Designing a minibinder against a Bacteroidota four-helix bundle protein

The target is a four-helix bundle protein from Bacteroidota, or possibly one domain of it. The binding site is mostly helical, bringing together residues from both ends of the chain and a few from the middle. All structures and outcomes here are computational predictions, and none comes from an assay.

Target sequence: MHNFKELIVWQKTRILVKDIYLLTEIFPNEEKFGLSSQIKRAAVSIASNIAEGAGRGSDKDFIRFLDMANGSAFELETQLYLSFDLEFIEEEKLNKVLKQLSEIQKLIYGFKAKLISN

Starting binder, 84 residues: SEEEEEEEEEEQMPAALKIAKEIIEKFNLDLSDENDVDLLINLVLLAKWDGEIEVSESMWEKFKALLKKIGKAEKRKKKRKKKQ

In silico complex, binder last:
Amino acid sequence: MHNFKELIVWQKTRILVKDIYLLTEIFPNEEKFGLSSQIKRAAVSIASNIAEGAGRGSDKDFIRFLDMANGSAFELETQLYLSFDLEFIEEEKLNKVLKQLSEIQKLIYGFKAKLISN
Amino acid sequence: SEEEEEEEEEEQMPAALKIAKEIIEKFNLDLSDENDVDLLINLVLLAKWDGEIEVSESMWEKFKALLKKIGKAEKRKKKRKKKQ
């Protein structure tokens, strides 16, 4: 039985989600149901898709869910740049979460590459 | 018995390292890069899930620690070469 909690990519995404929630605490209140909500949803979606893919039991299904996680990662990346452009977050905080996200994206890519080569 | 279990666990580390070496070569992983070490650990986990190797929980933790230690040593070697 596969335990998705053993995956470092999932563990790192879990940490990213917490950091994203903390990051959005400084957003303007007007964005509570706007960009703040969208960013949190995109971050959670990455973790959820990785876990669901790991639970499917076939490489083809795992790849499909990794593709969805990657899509959510691009969505989150875009929203983070928009948040910086709108001056909701400082460059230092942006760079921290972008680095975390980049590490996760590389792990997703490597997983997909391994599963395709099987 | 307890002795048989310990001997079987000692054989698990070489098997896990063999799979790790194959993955490193196939994907051209650079162990001085912490992200590549994390990827390697996760890819060996996939092999473990597929039944390509059998590794106890305690030996799995030792294996992960060993790979991270190797990665740190490779990172130091790279810094030393760059300064020379």
């Amino acid at each position: 039985m596969h335990n998705f909690k053993e995956l470092i990519v999932w563990q790192k995404t879990r940490i990213l989600v917490k950091d994203i929630y903390l990051l959005t605490e400084i957003f303007p209140n007007e964005e509570k149901f706007g960009l703040s909500s969208q960013i949190k949803r995109a971050a959670v979606s990455i973790a959820s898709n990785i876990a669901e893919g790991a639970g499917r039991g076939s490489d083809k299904d795992f790849i499909r869910f990794l593709d969805m996680a990657n899509g959510s990662a691009f969505e989150l990346e875009t929203q983070l740049y928009l948040s910086f452009d709108l001056e909701f977050i400082e460059e230092e905080k942006l760079n921290k979460v972008l680095k975390q996200l980049s590490e996760i994206q590389k792990l997703i890519y490597g997983f997909k590459a391994k599963l395709i080569s099987n | 018995s307890e002795e048989e279990e310990e001997e079987e666990e000692e054989e698990q580390m070489p098997a896990a390292l063999k799979i790790a070496k194959e993955i490193i070569e196939k994907f051209n992983l650079d162990l001085s890069d912490e992200n590549d070490v994390d990827l390697l650990i996760n890819l060996v986990l996939l092999a473990k899930w597929d039944g390509e190797i059998e590794v106890s929980e305690s030996m799995w933790e030792k294996f992960k620690a060993l790979l991270k230690k190797i990665g740190k040593a490779e990172k130091r070697k790279k810094k030393r070469k760059k300064k020379q």

The binder meets the site mainly through its second helix. Each candidate makes one change to the running best, which at first is the starting binder.

The first candidate carries Phe27→Val, and its predicted grip on the target loosens. Phe27, in the binder's first helix, rests against the target's Ala113 and Lys114, whereas valine makes no lasting contact, probably because it is too short. The binder's Lys26 also loses its hydrogen bond to the target's Ser117, and a new salt bridge from binder Lys48 to target Glu6 does not compensate.

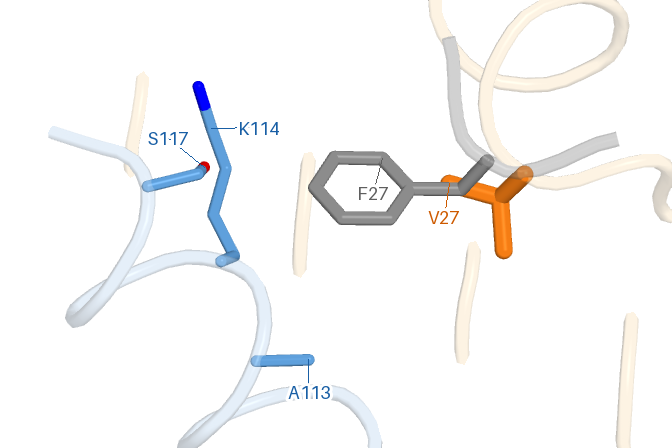
Phe27→Val beside Ala113, Lys114 and Ser117, with the old side chain in gray, the new one in orange and target residues in blue. In every panel, a dashed line is a polar contact in that particular model; the discussion ignores those that don't recur across predictions.

With Asn42→Trp, the modelled interaction is severely undermined. Asn42, in the second helix, nestles among the target's Leu7, Ile8 and Phe111 and hydrogen-bonds to the backbone of Ile8 and Val9. The variant cannot be placed reliably on the target. A bulky indole probably neither fits this space nor reproduces those bonds.

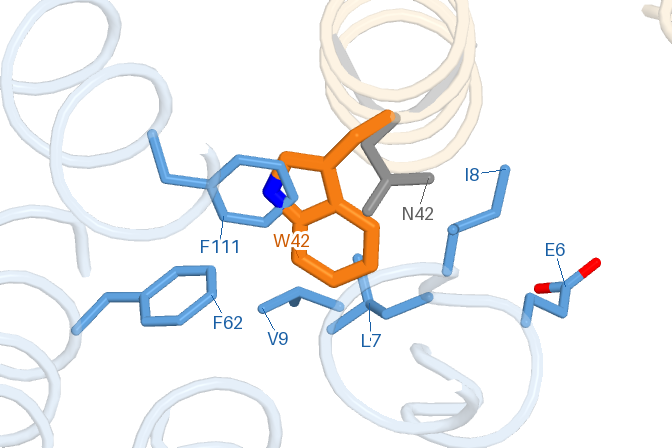
Asn42→Trp laid onto the earlier design's pose, near the target's Leu7, Ile8, Val9 and Phe111.

The next change is Leu43→Val, and the predicted outcome is a decline in binding. Leu43, also in the second helix, lies against the target's Phe111 and Lys114. Valine keeps only Lys114, although binder Glu52 gains a salt bridge to that lysine. Valine's shorter reach and poorer suitability for helices may both contribute.

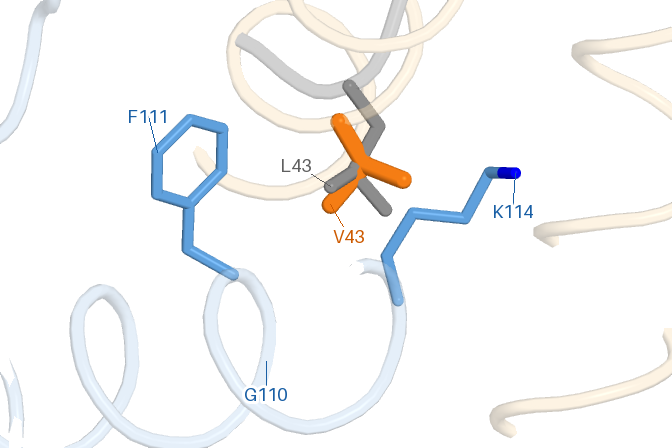
Leu43→Val with the target's Gly110, Phe111 and Lys114.

Relative to the running best, Trp49→Glu makes the computed interaction weaker. Farther along the same helix, Trp49 covers the target's His2, Asn3, Leu7 and Ala54 and hydrogen-bonds to Glu6. The variant's binding mode is uncertain, but glutamate plausibly gives up that broad surface while bringing a like charge toward Glu6.

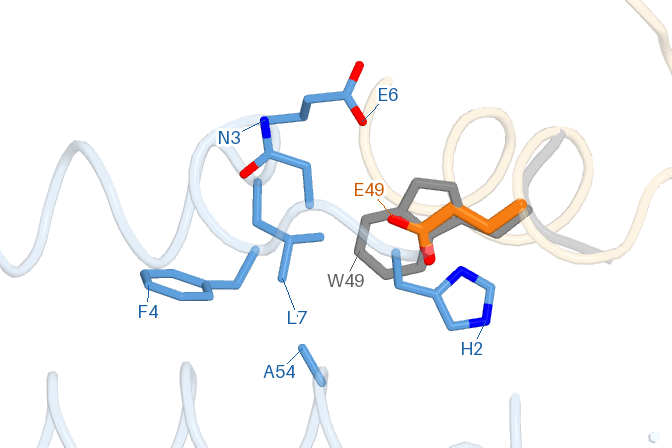
Trp49→Glu laid onto the earlier design's pose, near the target's His2, Asn3, Glu6, Leu7 and Ala54.

The Asn42→Val candidate is predicted to bind much more loosely, and no dependable complex emerges. Valine is close to asparagine in size but has no polar side-chain atoms to bond with the target backbone at Ile8 and Val9. Together with the tryptophan result, this suggests that the position needs both compactness and polarity.

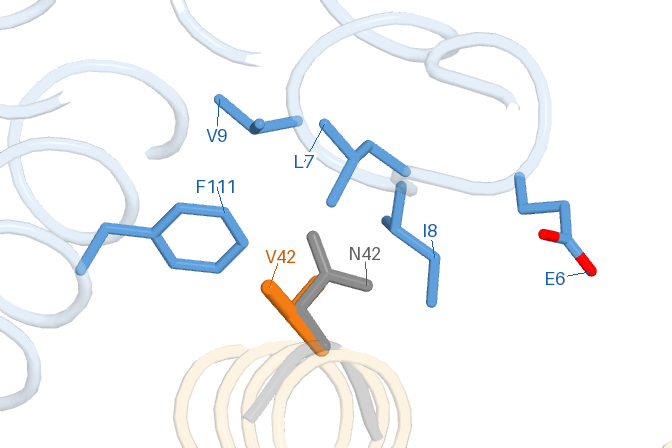
Asn42→Val laid onto the earlier design's pose, near the target's Leu7, Ile8, Val9 and Phe111.

With Asp38→Asn, the modelled grip loosens. Asp38, a turn before position 42, touches the target's Ile8 and forms a salt bridge with Lys12. Asparagine keeps the shape and drops the charge, but with no trustworthy pose for the variant, the decline cannot be pinned on the salt bridge alone.

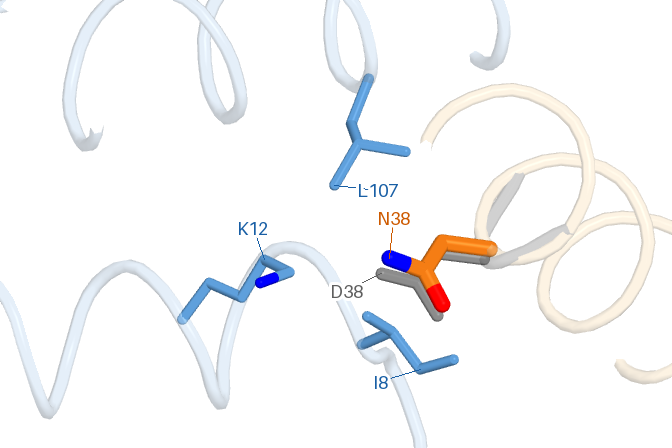
Asp38→Asn with the target's Ile8, Lys12 and Leu107.

The change Lys48→Leu greatly undermines the predicted interaction and leaves the binder's placement unresolved. Lys48, in the second helix, only grazes the target's Glu6. Its positive charge may help near that acid, but so faint a contact does not explain so large a loss.

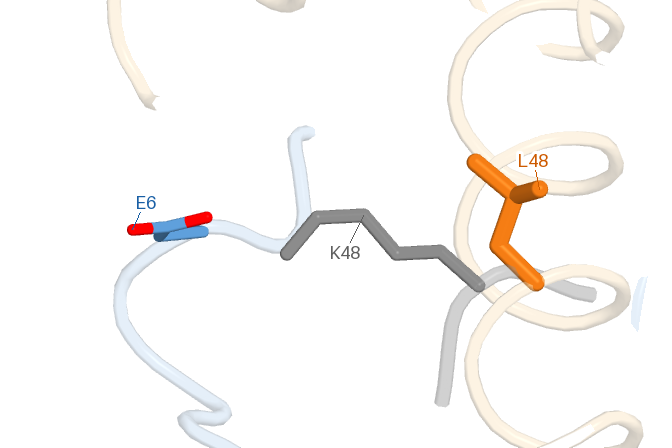
Lys48→Leu with the target's Glu6.

Another candidate introduces Leu46→Lys, and the computed outcome is a large improvement. Leu46, on the binding face of the second helix, touches only the target's Leu115. Lysine keeps that contact, adds Phe111 and forms a salt bridge with the target's Asp59. Its hydrocarbon stem apparently serves the nonpolar surface while its charged tip reaches the acid. This candidate becomes the running best.

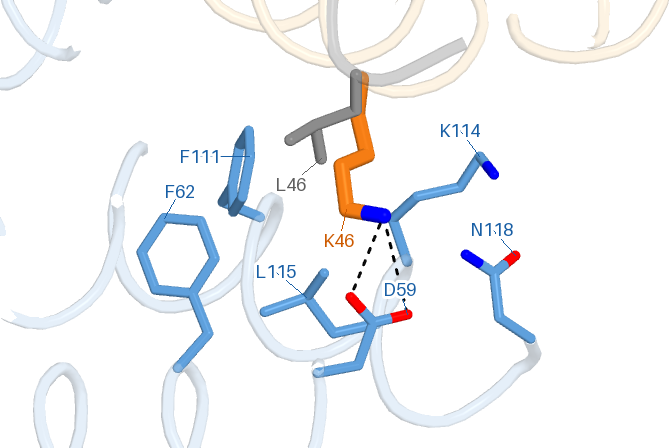
Leu46→Lys with the target's Asp59, Phe111 and Leu115.

Relative to this new running best, Asn35→Tyr makes the predicted interaction much weaker. Asn35, early in the second helix, touches the target's Glu103 and Leu107 and hydrogen-bonds to the Glu103 backbone. Tyrosine contacts only Lys106, and binder Asn42 loses its bond to the target's Val9 backbone. The ring may be too large, shifting the helix out of its seat.

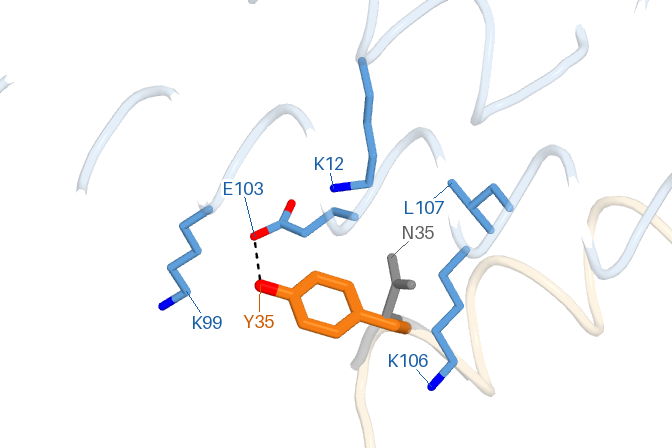
Asn35→Tyr with the target's Glu103, Lys106 and Leu107.

The Asn35→Thr candidate is expected to bind more tightly. Threonine also gives up the backbone hydrogen bond, but it fits against the target's Glu103, Lys106 and Leu107 together. A snug fit therefore seems to matter more here than that bond. Thr35 joins Lys46 in the running best.

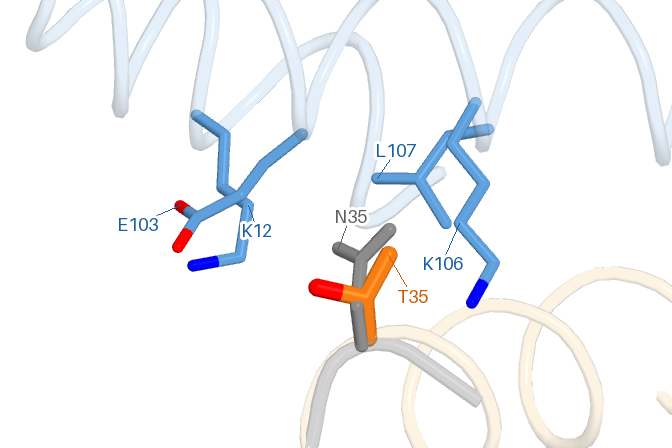
Asn35→Thr with the target's Glu103, Lys106 and Leu107.

With Lys68→Arg, the predicted grip neither tightens nor loosens. Lys68, in the binder's third helix, has no persistent contact with the target, and arginine merely brushes the target's Ile8. The position seems too peripheral for this exchange to matter, and lysine stays.

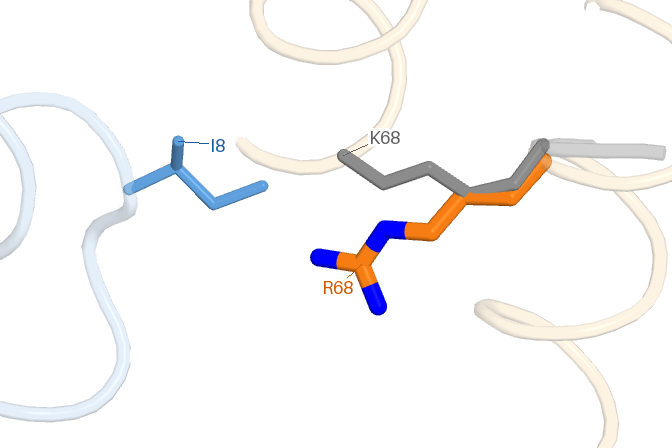
Lys68→Arg with the target's Ile8.

The change Asp38→Glu leaves the modelled interaction essentially undisturbed. Glutamate preserves the contact with the target's Ile8 and the salt bridge to Lys12, and its longer chain also lies against that lysine. The added contact brings no clear benefit, so aspartate stays.

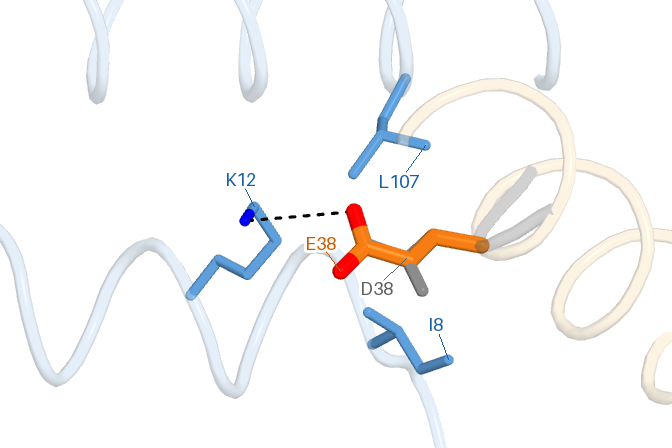
Asp38→Glu with the target's Ile8, Lys12 and Leu107.

Next comes Asn42→Asp, and the predicted outcome is an improvement. The contacts are unchanged: the side chain sits among the target's Leu7, Ile8 and Phe111 and bonds to the backbone of Ile8 and Val9. Contacts alone thus do not explain the gain. A likely reason is that a carboxylate of nearly the same shape accepts stronger hydrogen bonds from backbone NH groups than a neutral amide does. Asp42 is carried forward.

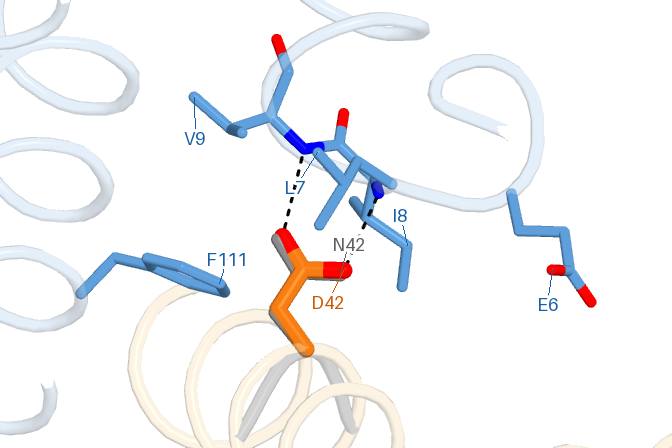
Asn42→Asp with the target's Leu7, Ile8, Val9 and Phe111.

Relative to the running best, Lys68→Leu makes the computed interaction neither stronger nor weaker. Neither side chain holds a contact with the target, which is consistent with this third-helix position lying outside the working interface. The change is not kept.

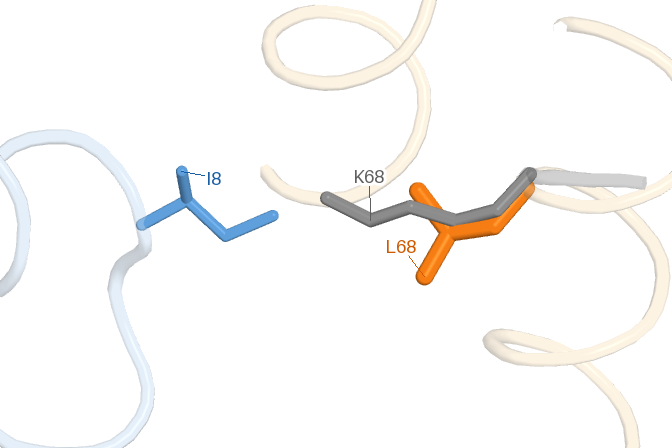
Lys68→Leu with the target's Ile8.

The Asp38→Gln candidate is predicted to bind about as tightly as the running best, which keeps its aspartate. Glutamine loses the salt bridge but lies against both Ile8 and Lys12 of the target, so charge is not essential here. Its extra reach may make up for the missing charge in a way asparagine cannot, although asparagine was tried in an earlier version of the binder.

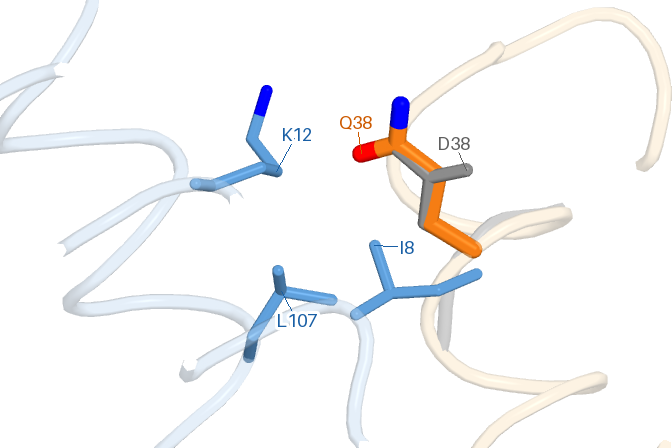
Asp38→Gln with the target's Ile8, Lys12 and Leu107.

With Leu43→Met, the modelled grip stays about the same. Methionine keeps the target's Lys114 and trades Phe111 for Gly110. Meanwhile binder Leu39 picks up Phe111, and binder Asp50 gains a hydrogen bond to the target's Asn118. Unlike valine, this long, helix-friendly side chain seems to fill the space adequately, but leucine is retained.

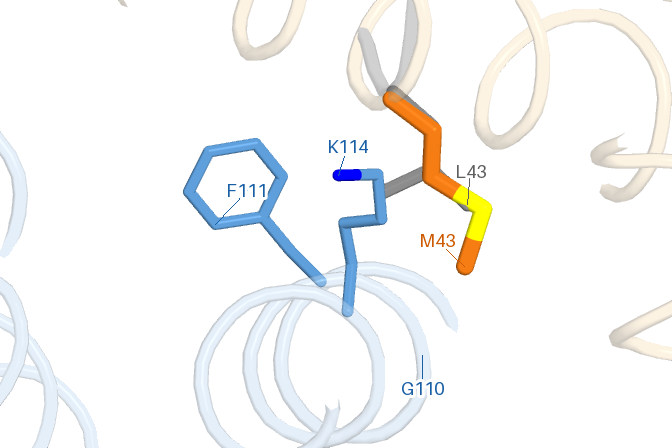
Leu43→Met with the target's Gly110, Phe111 and Lys114.

The best design overall combines Leu46→Lys, Asn35→Thr and Asn42→Asp. It is predicted to bind far better than the starting binder, and its interface is modelled with confidence.

Final sequence: SEEEEEEEEEEQMPAALKIAKEIIEKFNLDLSDETDVDLLIDLVLKAKWDGEIEVSESMWEKFKALLKKIGKAEKRKKKRKKKQ

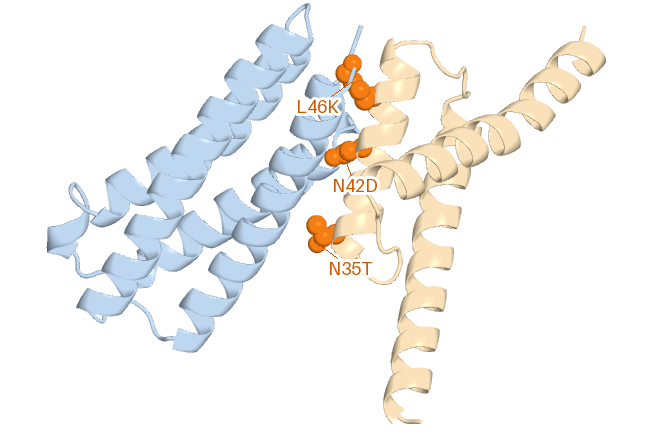
The final complex, with the target in pale blue, the binder in pale orange and the side chains that differ from the start as orange spheres.

Against this target, the predictions favor a binder whose second helix carries most of the interface. Position 42 needs a compact hydrogen-bond acceptor for the target backbone at Ile8 and Val9, with aspartate the best tried. Position 46 favors lysine, which spans the target's Phe111 and Leu115 and pairs with Asp59. Position 35 favors a small residue, threonine, against the target's Glu103, Lys106 and Leu107. Position 43 takes leucine or methionine, and position 38 takes aspartate, glutamate or glutamine beside the target's Ile8 and Lys12.

The predictions also favor keeping the aromatic surfaces of binder Phe27 and Trp49, along with Lys48, whose role remains unclear. Binder Leu39, Ile41 and Leu45 add nonpolar contacts, and Asp33 and Asp36 pair with the target's Lys106, though none of these was varied. Position 68 appears indifferent. The choices to avoid, by these predictions, are large rings at 35 or 42, valine at 27, 42 or 43, asparagine at 38, leucine at 48 and glutamate at 49.